Edits to a minibinder against a Dabb family protein

The target was a Dabb family protein from a Bacteroidota bacterium.

Target sequence: MIHHLPEVKKEFLKELTQFIDQVDEIKKVHIGPPADTDREVIDNTYSYNLLLTFESKKEHDIYQEHPAHKKFIENASSLWSKVLVYDSVKK

Starting binder sequence: MRVEITAGSNRDATREAFEVASQERARLQARYGDDVFVVVKQEVEFDPDTGTARATLDFDVERVEPGAEYIADATFELSASADG

The two are predicted to dock like this:
């Protein structure tokens, strides 16, 4: 079976939106490809950026262990060659 | 603190990284109290030359104010694949 990149993107976005829709604790969502910028410090090699915000630590902890999040990892991780995640706190 | 994991697939590496991150976060929160956040950087990448995936996890502890917003920021590099 041969996967084409557009079909891989479609399947990834399907799995991603299914996961997000099931997690009530997520406050805001951004999903997007890299911006059309190209400087030495910019990493624009990724397909999608995902930004999720949470009202507090409690909501983030629930998200982290959520069954929908675990299912997303199980179902979608074969679609990526690389994933990079930063968890942070708003100042 | 840095942890490295090697597995036979991105799925296995990601699953193990998730479990390790969950365990380490719980351990650090038990040590330092509920008002700290464990800052995690996670990277998982498949190496086709070796046929293995590598995950790296970096942990740090940050004191947080009650009610501070939390953020998960991820980038995904997707790949076309051929399954014969």

All structures and binding effects described here were computed predictions, and none was measured.

The first mutant put threonine in place of Glu77, in the binder's fourth strand, where the backbone hydrogen-bonded to target Ser81 and Lys82. Predicted affinity decreased, and the starting design remained the incumbent. Threonine kept those bonds and added contact with Lys82, so the contacts did not explain the loss.

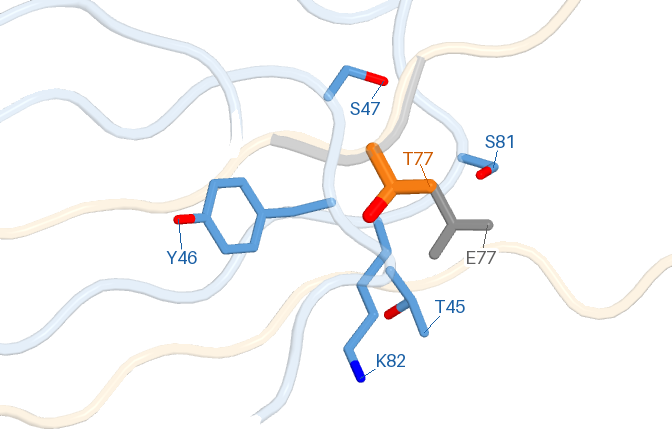
Threonine (orange) in place of binder Glu77 (gray), with target residues, including Ser81 and Lys82, in blue. In every panel, a dashed line is a polar contact in that particular model; only those that persist from model to model count as bonds in the text.

The next mutant combined histidine in place of Asn10, in the first helix, with tyrosine in place of the binder's Ser81, in the terminal loop. Asn10 had touched target Trp80 and bonded to its backbone, while the serine had paired with the backbone of target His3. The mutant ranked worse and was dropped. Histidine added hydrogen bonds to target Trp80 and Ser81, and tyrosine lay against target His3, Val8 and Leu79. The added contacts offered no reason for the decline, and neither edit could be blamed alone.

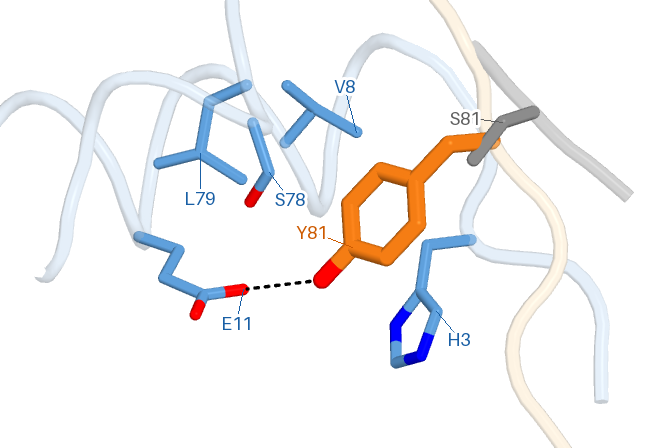
Tyrosine in place of binder Ser81, with target His3, Val8 and Leu79.

Isoleucine was then tried in place of Phe76, a fourth-strand residue whose ring sat among target Phe12, Leu50, Phe72, Trp80 and Val83. The edit was predicted to impair binding and was not kept. Isoleucine preserved the backbone pairing with target Ser47 and Tyr48 but no longer reached Leu50 or Phe72. The smaller side chain probably left this hydrophobic pocket partly empty.

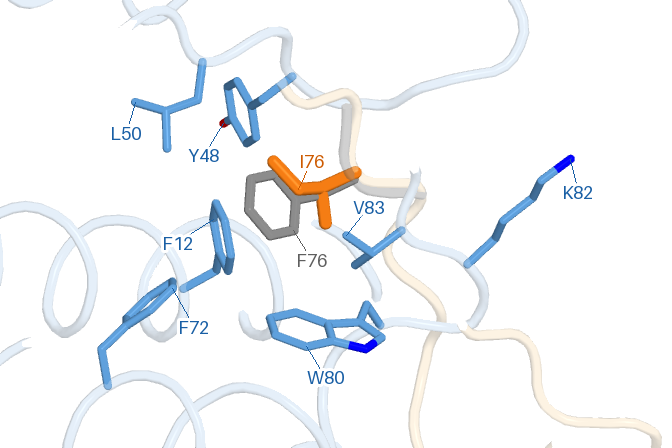
Isoleucine in place of binder Phe76, with target Phe12, Leu50, Phe72, Trp80 and Val83.

Another mutant carried phenylalanine in place of Ser22, a helix residue hydrogen-bonded to target Glu65, and arginine in place of Glu77, the strand residue paired with target Ser81 and Lys82. It ranked about level with the incumbent, which stayed. Phenylalanine touched Glu65 without the hydrogen bond. Arginine gained a bond to target Ser81 but brought its positive charge close to Lys82. Gains and costs may have cancelled.

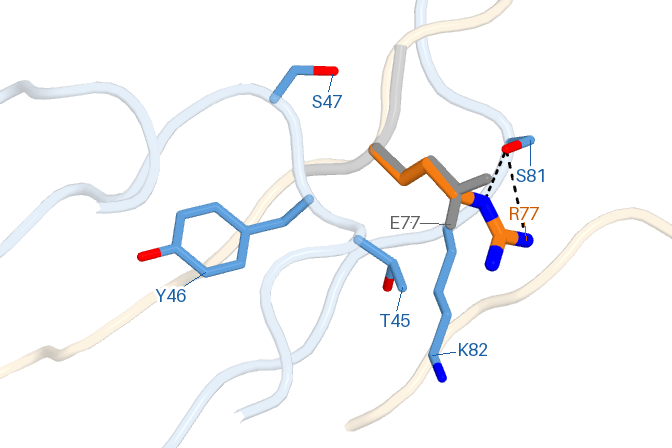
Arginine in place of binder Glu77, with target Ser81 and Lys82.

In the loop before the fourth strand, lysine went in place of Ala68, which had only grazed the target around Glu55 and Val89. Predicted affinity was essentially unchanged, and alanine was retained. Lysine reached target Val89 and bonded to the backbone of Lys91, but restraining a flexible side chain may have cost about as much as these contacts returned.

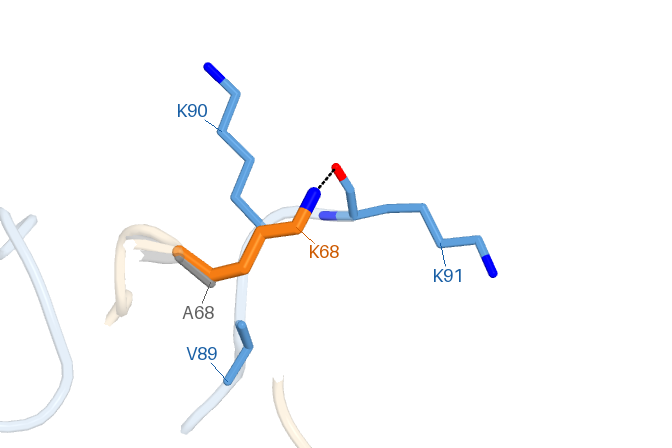
Lysine in place of binder Ala68, with target Val89, Lys90 and Lys91.

Next came asparagine in place of Thr14, which rested against target Ile73 from the binder's first helix. The edit was predicted to boost binding, and this mutant became the incumbent. Asparagine contacted target Ser77 and Trp80 and hydrogen-bonded to the tryptophan. That well-placed polar contact plausibly outweighed losses along the helix, where binder Arg15 gave up its salt bridge with target Glu74 and binder Phe18 stopped touching target Gln64 and Glu65.

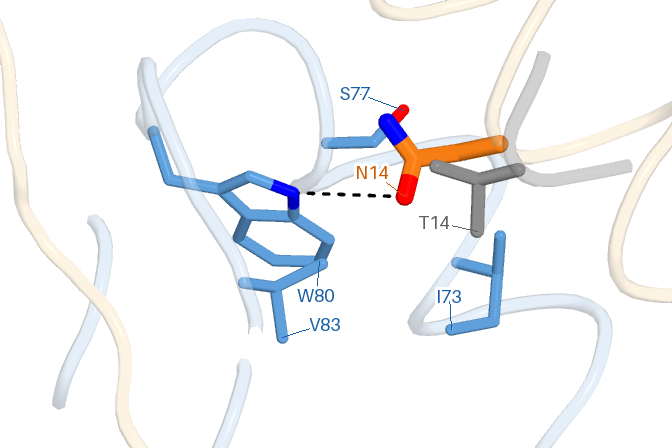
Asparagine in place of binder Thr14, with target Ile73, Ser77 and Trp80.

Near the binder's C-terminus, asparagine was put in place of Asp83, which had no lasting contact with the target. The ranking hardly moved, and the incumbent stood. Asparagine found no steady partner either, which suggested that the charge mattered little here. Elsewhere, binder Ala72 lost contact with target Tyr63.

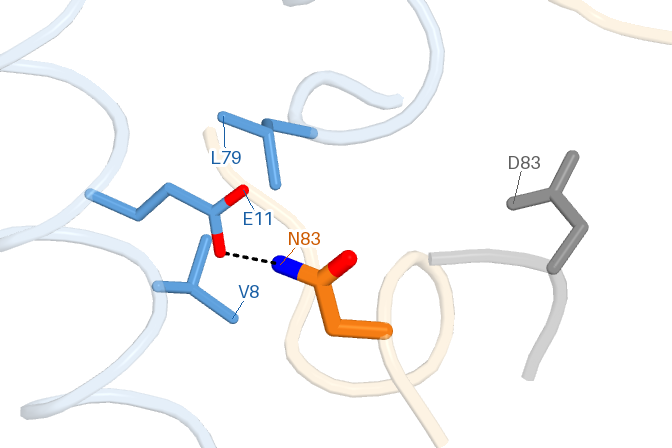
Asparagine in place of binder Asp83, with the old binder overlaid on the new pose and target Val8, Glu11 and Leu79 drawn.

The following mutant had glutamate in place of Gln42, in the second strand, and asparagine in place of Asp73, in the fourth. Gln42 had paired with the backbone of target Val85. Asp73 had paired with target Tyr86, touched Leu51 and hydrogen-bonded to Asn49. Predicted affinity stayed about the same, and neither edit was adopted. Both pairings survived and glutamate added contact with Val85, while binder positions 73 and 74 lost their bonds to Asn49. These changes were perhaps minor, or offset each other.

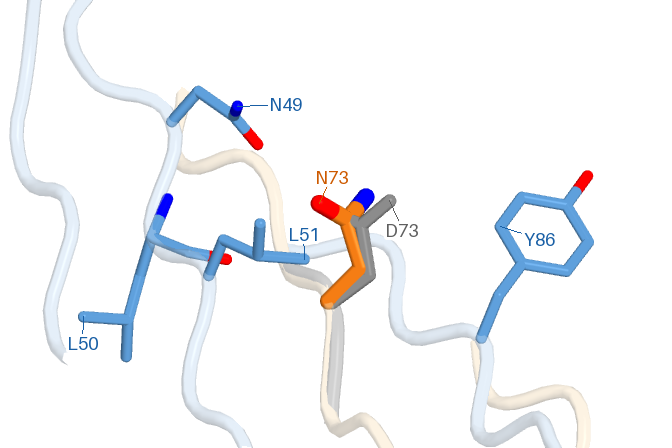
Asparagine in place of binder Asp73, with target Asn49, Leu51 and Tyr86.

Leucine in place of Phe46, in the second strand, was tested together with serine in place of Ala80, in the terminal loop. Phe46 had paired with the backbone of target Ser81, and Ala80 had only brushed target His3, Leu5 and Val8. Predicted affinity increased, and both edits joined Asn14 in the incumbent. Leucine kept the pairing and settled against target Ser81, serine contacted Leu5, and binder Asn10 gained a bond to the backbone of target Ser77. A closer fit at this end of the interface seemed likely, though the credit could not be divided between the edits.

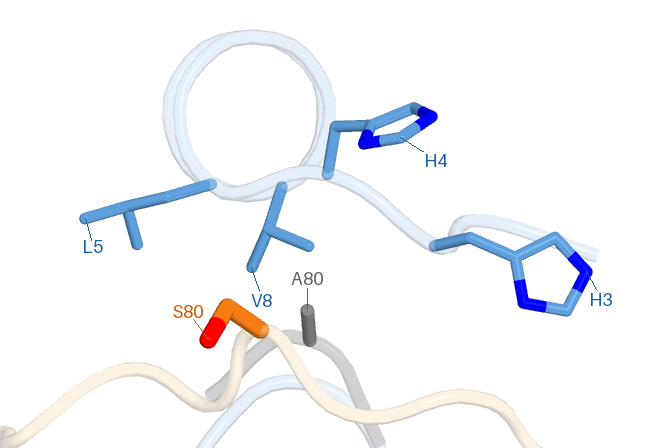
Serine in place of binder Ala80, with target His3, His4, Leu5 and Val8.

Tyrosine was introduced in place of Ile71, a fourth-strand residue that touched target Leu51 and paired with Ser88. The mutant ranked much like the incumbent and was set aside. The ring extended the contacts to target Thr53, Ser88, Val89 and Lys90. Covering this largely polar patch apparently added little to what isoleucine already supplied.

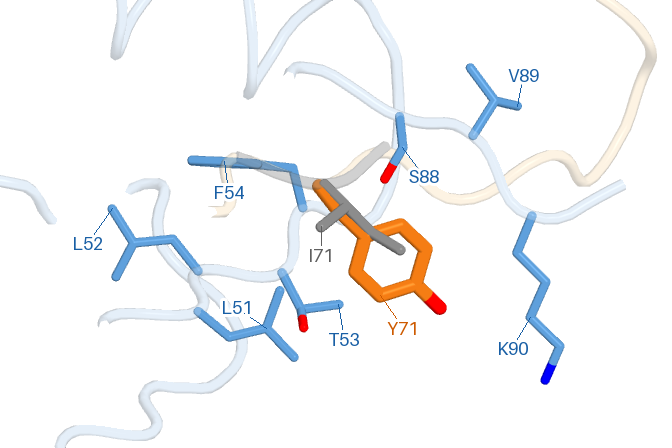
Tyrosine in place of binder Ile71, with target Leu51, Thr53, Ser88, Val89 and Lys90.

In the second strand, arginine went in place of Lys41, which lay against target Tyr86. No clear change in binding was predicted, so lysine stayed. Arginine kept the contact and added a hydrogen bond to the tyrosine. Either long, basic side chain seemed adequate, perhaps because the new bond merely replaced one with water.

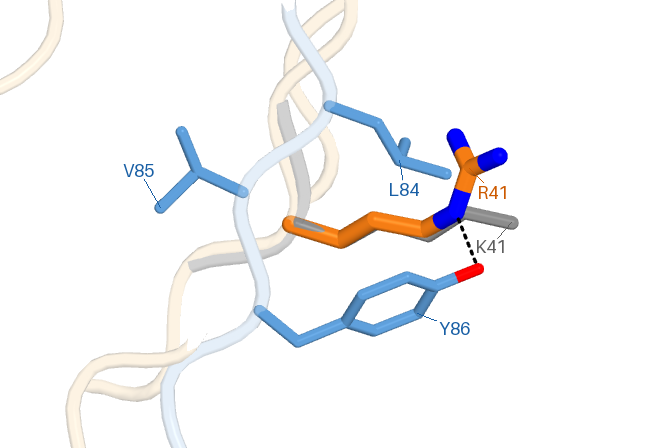
Arginine in place of binder Lys41, with target Leu84, Val85 and Tyr86.

The next edit was tryptophan in place of Glu62, a third-strand residue that formed a salt bridge with target Lys91. Predicted affinity decreased sharply, and the edit was discarded. Tryptophan made no stable target contact. Binder Phe37 also exchanged its contacts with target Lys57 and His60 for Ser88, and binder Val39 lost target Asp87. The penalty may have reflected both the missing charge pair and a bulky ring disturbing the neighbouring strand.

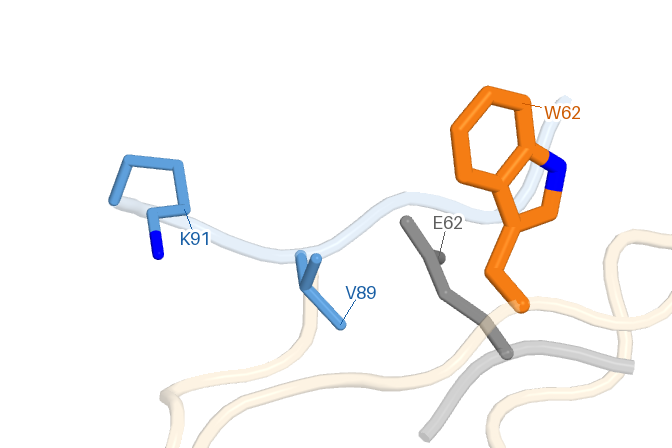
Tryptophan in place of binder Glu62, with target Val89 and Lys91.

Glutamine was then tried in place of Glu43, a second-strand residue that lay against target Lys82 and Leu84 and formed a salt bridge with the lysine. Predicted binding held roughly steady, and the incumbent was retained. Glutamine lost the salt bridge but still touched both residues, which suggested that shape mattered more than charge here.

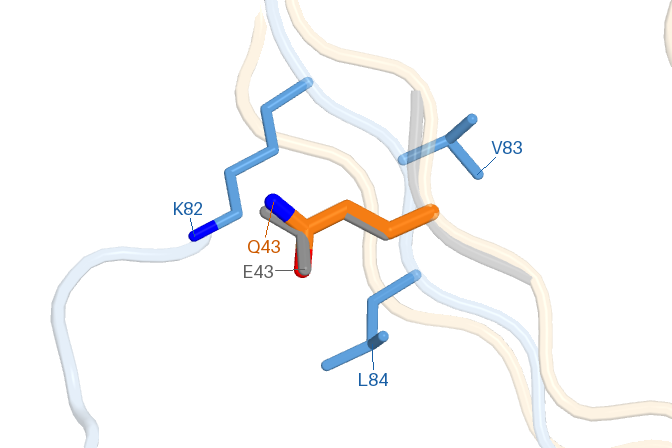
Glutamine in place of binder Glu43, with target Lys82 and Leu84.

Another mutant put glutamate in place of Tyr70, which paired with target Phe54 from the fourth strand and contacted target Ser56, Lys57, His60 and Val89. The edit was predicted to diminish binding and was left behind. Glutamate kept these contacts and even hydrogen-bonded to His60. However, binder Phe37 lost target Lys57, binder Val39 lost target Asp87, and binder Val40 lost a hydrogen bond to that aspartate. The aromatic ring may have supported the surrounding interface in a way that a flexible, charged side chain could not.

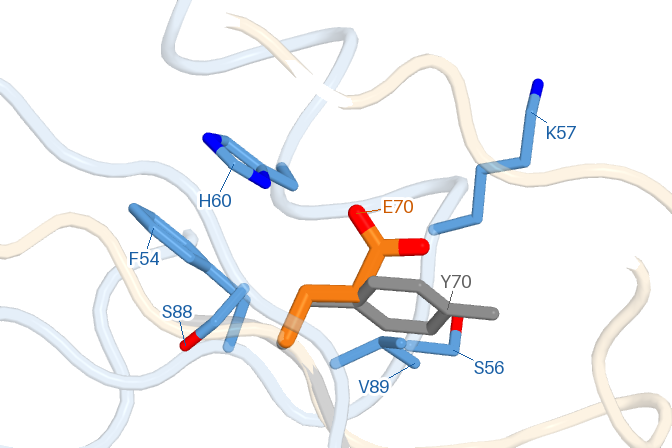
Glutamate in place of binder Tyr70, with target Phe54, Ser56, Lys57, His60 and Val89.

Glutamine in place of Asn14 was combined with threonine in place of Ser80. The helix asparagine had touched target Ser77 and hydrogen-bonded to Trp80, and the loop serine had touched target Leu5. The mutant ranked far worse, so neither edit was kept. Threonine still contacted Leu5. Glutamine touched target Ile73, Ser77 and Trp80 but lacked the bond to the tryptophan, and binder Asn10 lost its bond to Ser77. The longer amide may have been poorly placed for bonding, although a cost from threonine could not be excluded.

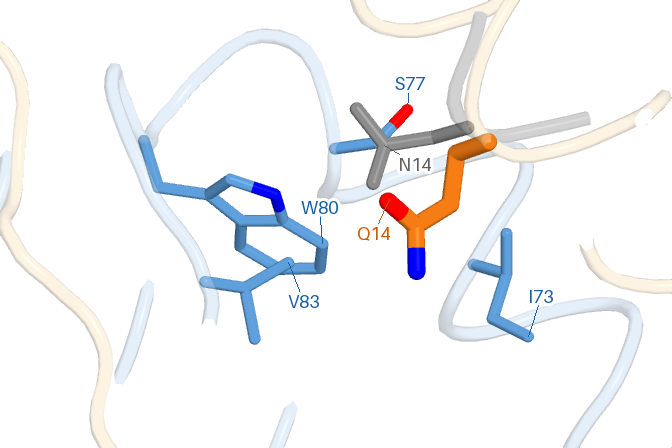
Glutamine in place of binder Asn14, with target Ile73, Ser77 and Trp80.

At the end of the fourth strand, glutamine went in place of Leu78, which nestled among target Val8, Lys9, Phe12, Ser47, Tyr48 and Trp80. Predicted affinity barely changed, and leucine stayed. Glutamine lost the aromatic contacts but kept Val8, Lys9 and the backbone bond to Ser47, while reaching target His4 and bonding to the backbone of Leu5. The new polar contact may have compensated for the lost hydrophobic ones.

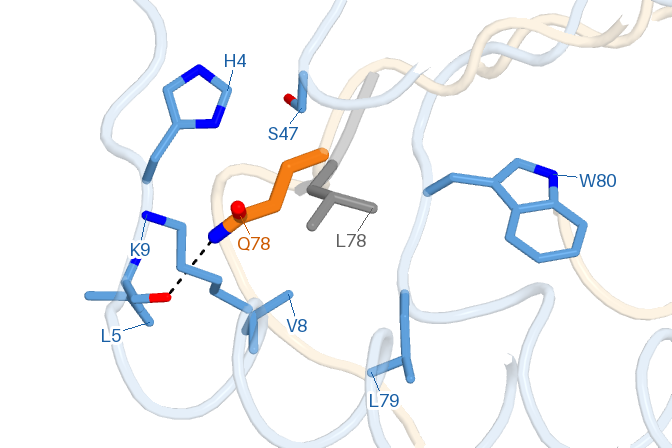
Glutamine in place of binder Leu78, with target His4, Leu5, Val8, Lys9 and Ser47.

Isoleucine was tried in place of Ala72, a fourth-strand residue whose only steady contact in the incumbent was backbone pairing with target Leu52. The edit was predicted to improve binding and was carried forward. Isoleucine kept the pairing and reached target Phe54, His60 and Tyr63, while binder Ser79 gained a bond to the backbone of target Ser81. A branched hydrophobic side chain suits a strand, and this one probably filled space that alanine had left among the target's rings.

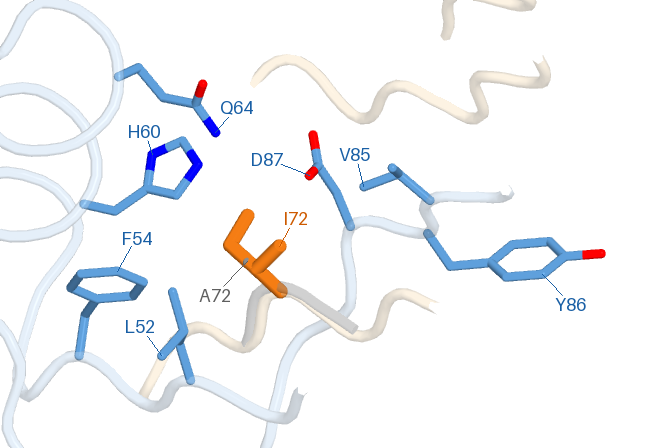
Isoleucine in place of binder Ala72, with target Leu52, Phe54 and His60.

That mutant was the best design overall and ranked far better than the start, with a confidently predicted interface. It carried asparagine in place of Thr14, leucine in place of Phe46, isoleucine in place of Ala72 and serine in place of Ala80.

Final binder sequence: MRVEITAGSNRDANREAFEVASQERARLQARYGDDVFVVVKQEVELDPDTGTARATLDFDVERVEPGAEYIIDATFELSSSADG

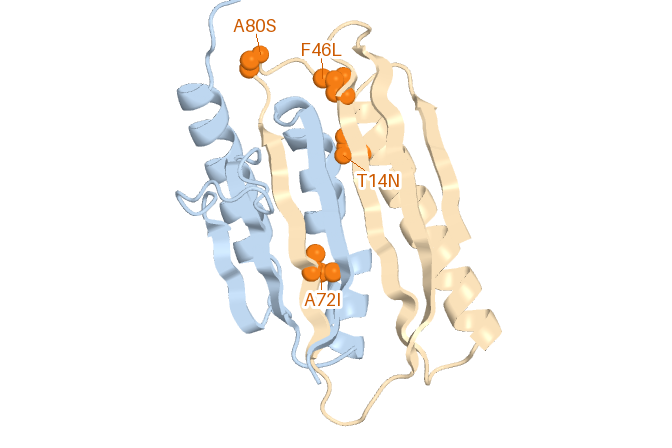
The final complex, with the target in pale blue, the binder in pale orange and the side chains that differ from the start as orange spheres.

Taken together, the predictions favored a binder built on backbone pairing. Binder residues 69 to 77 ran between target segments 47 to 54 and 81 to 90, and binder residues 40 to 46 also paired with the latter segment. On that frame, the preferred binder side chains were aromatic at 70 and 76 and branched and hydrophobic at 72. The helix did best with a short amide at 14, bonded to target Trp80, and binder Leu46 and Ser80 were favored as a pair. Glutamate was strongly preferred to tryptophan at binder position 62, although its salt bridge was not among the final model's contacts.

The predictions argued against isoleucine at binder position 76, glutamate at 70, threonine at 77 and histidine at 10 combined with tyrosine at 81. They argued most strongly against tryptophan at 62 and against glutamine at 14 combined with threonine at 80. Binder positions 41, 43, 68, 71, 78 and 83 tolerated the edits tried. Extra contacts alone often brought no predicted gain, and the modelled target was better served by filled hydrophobic pockets and a polar side chain of suitable length beside its Trp80.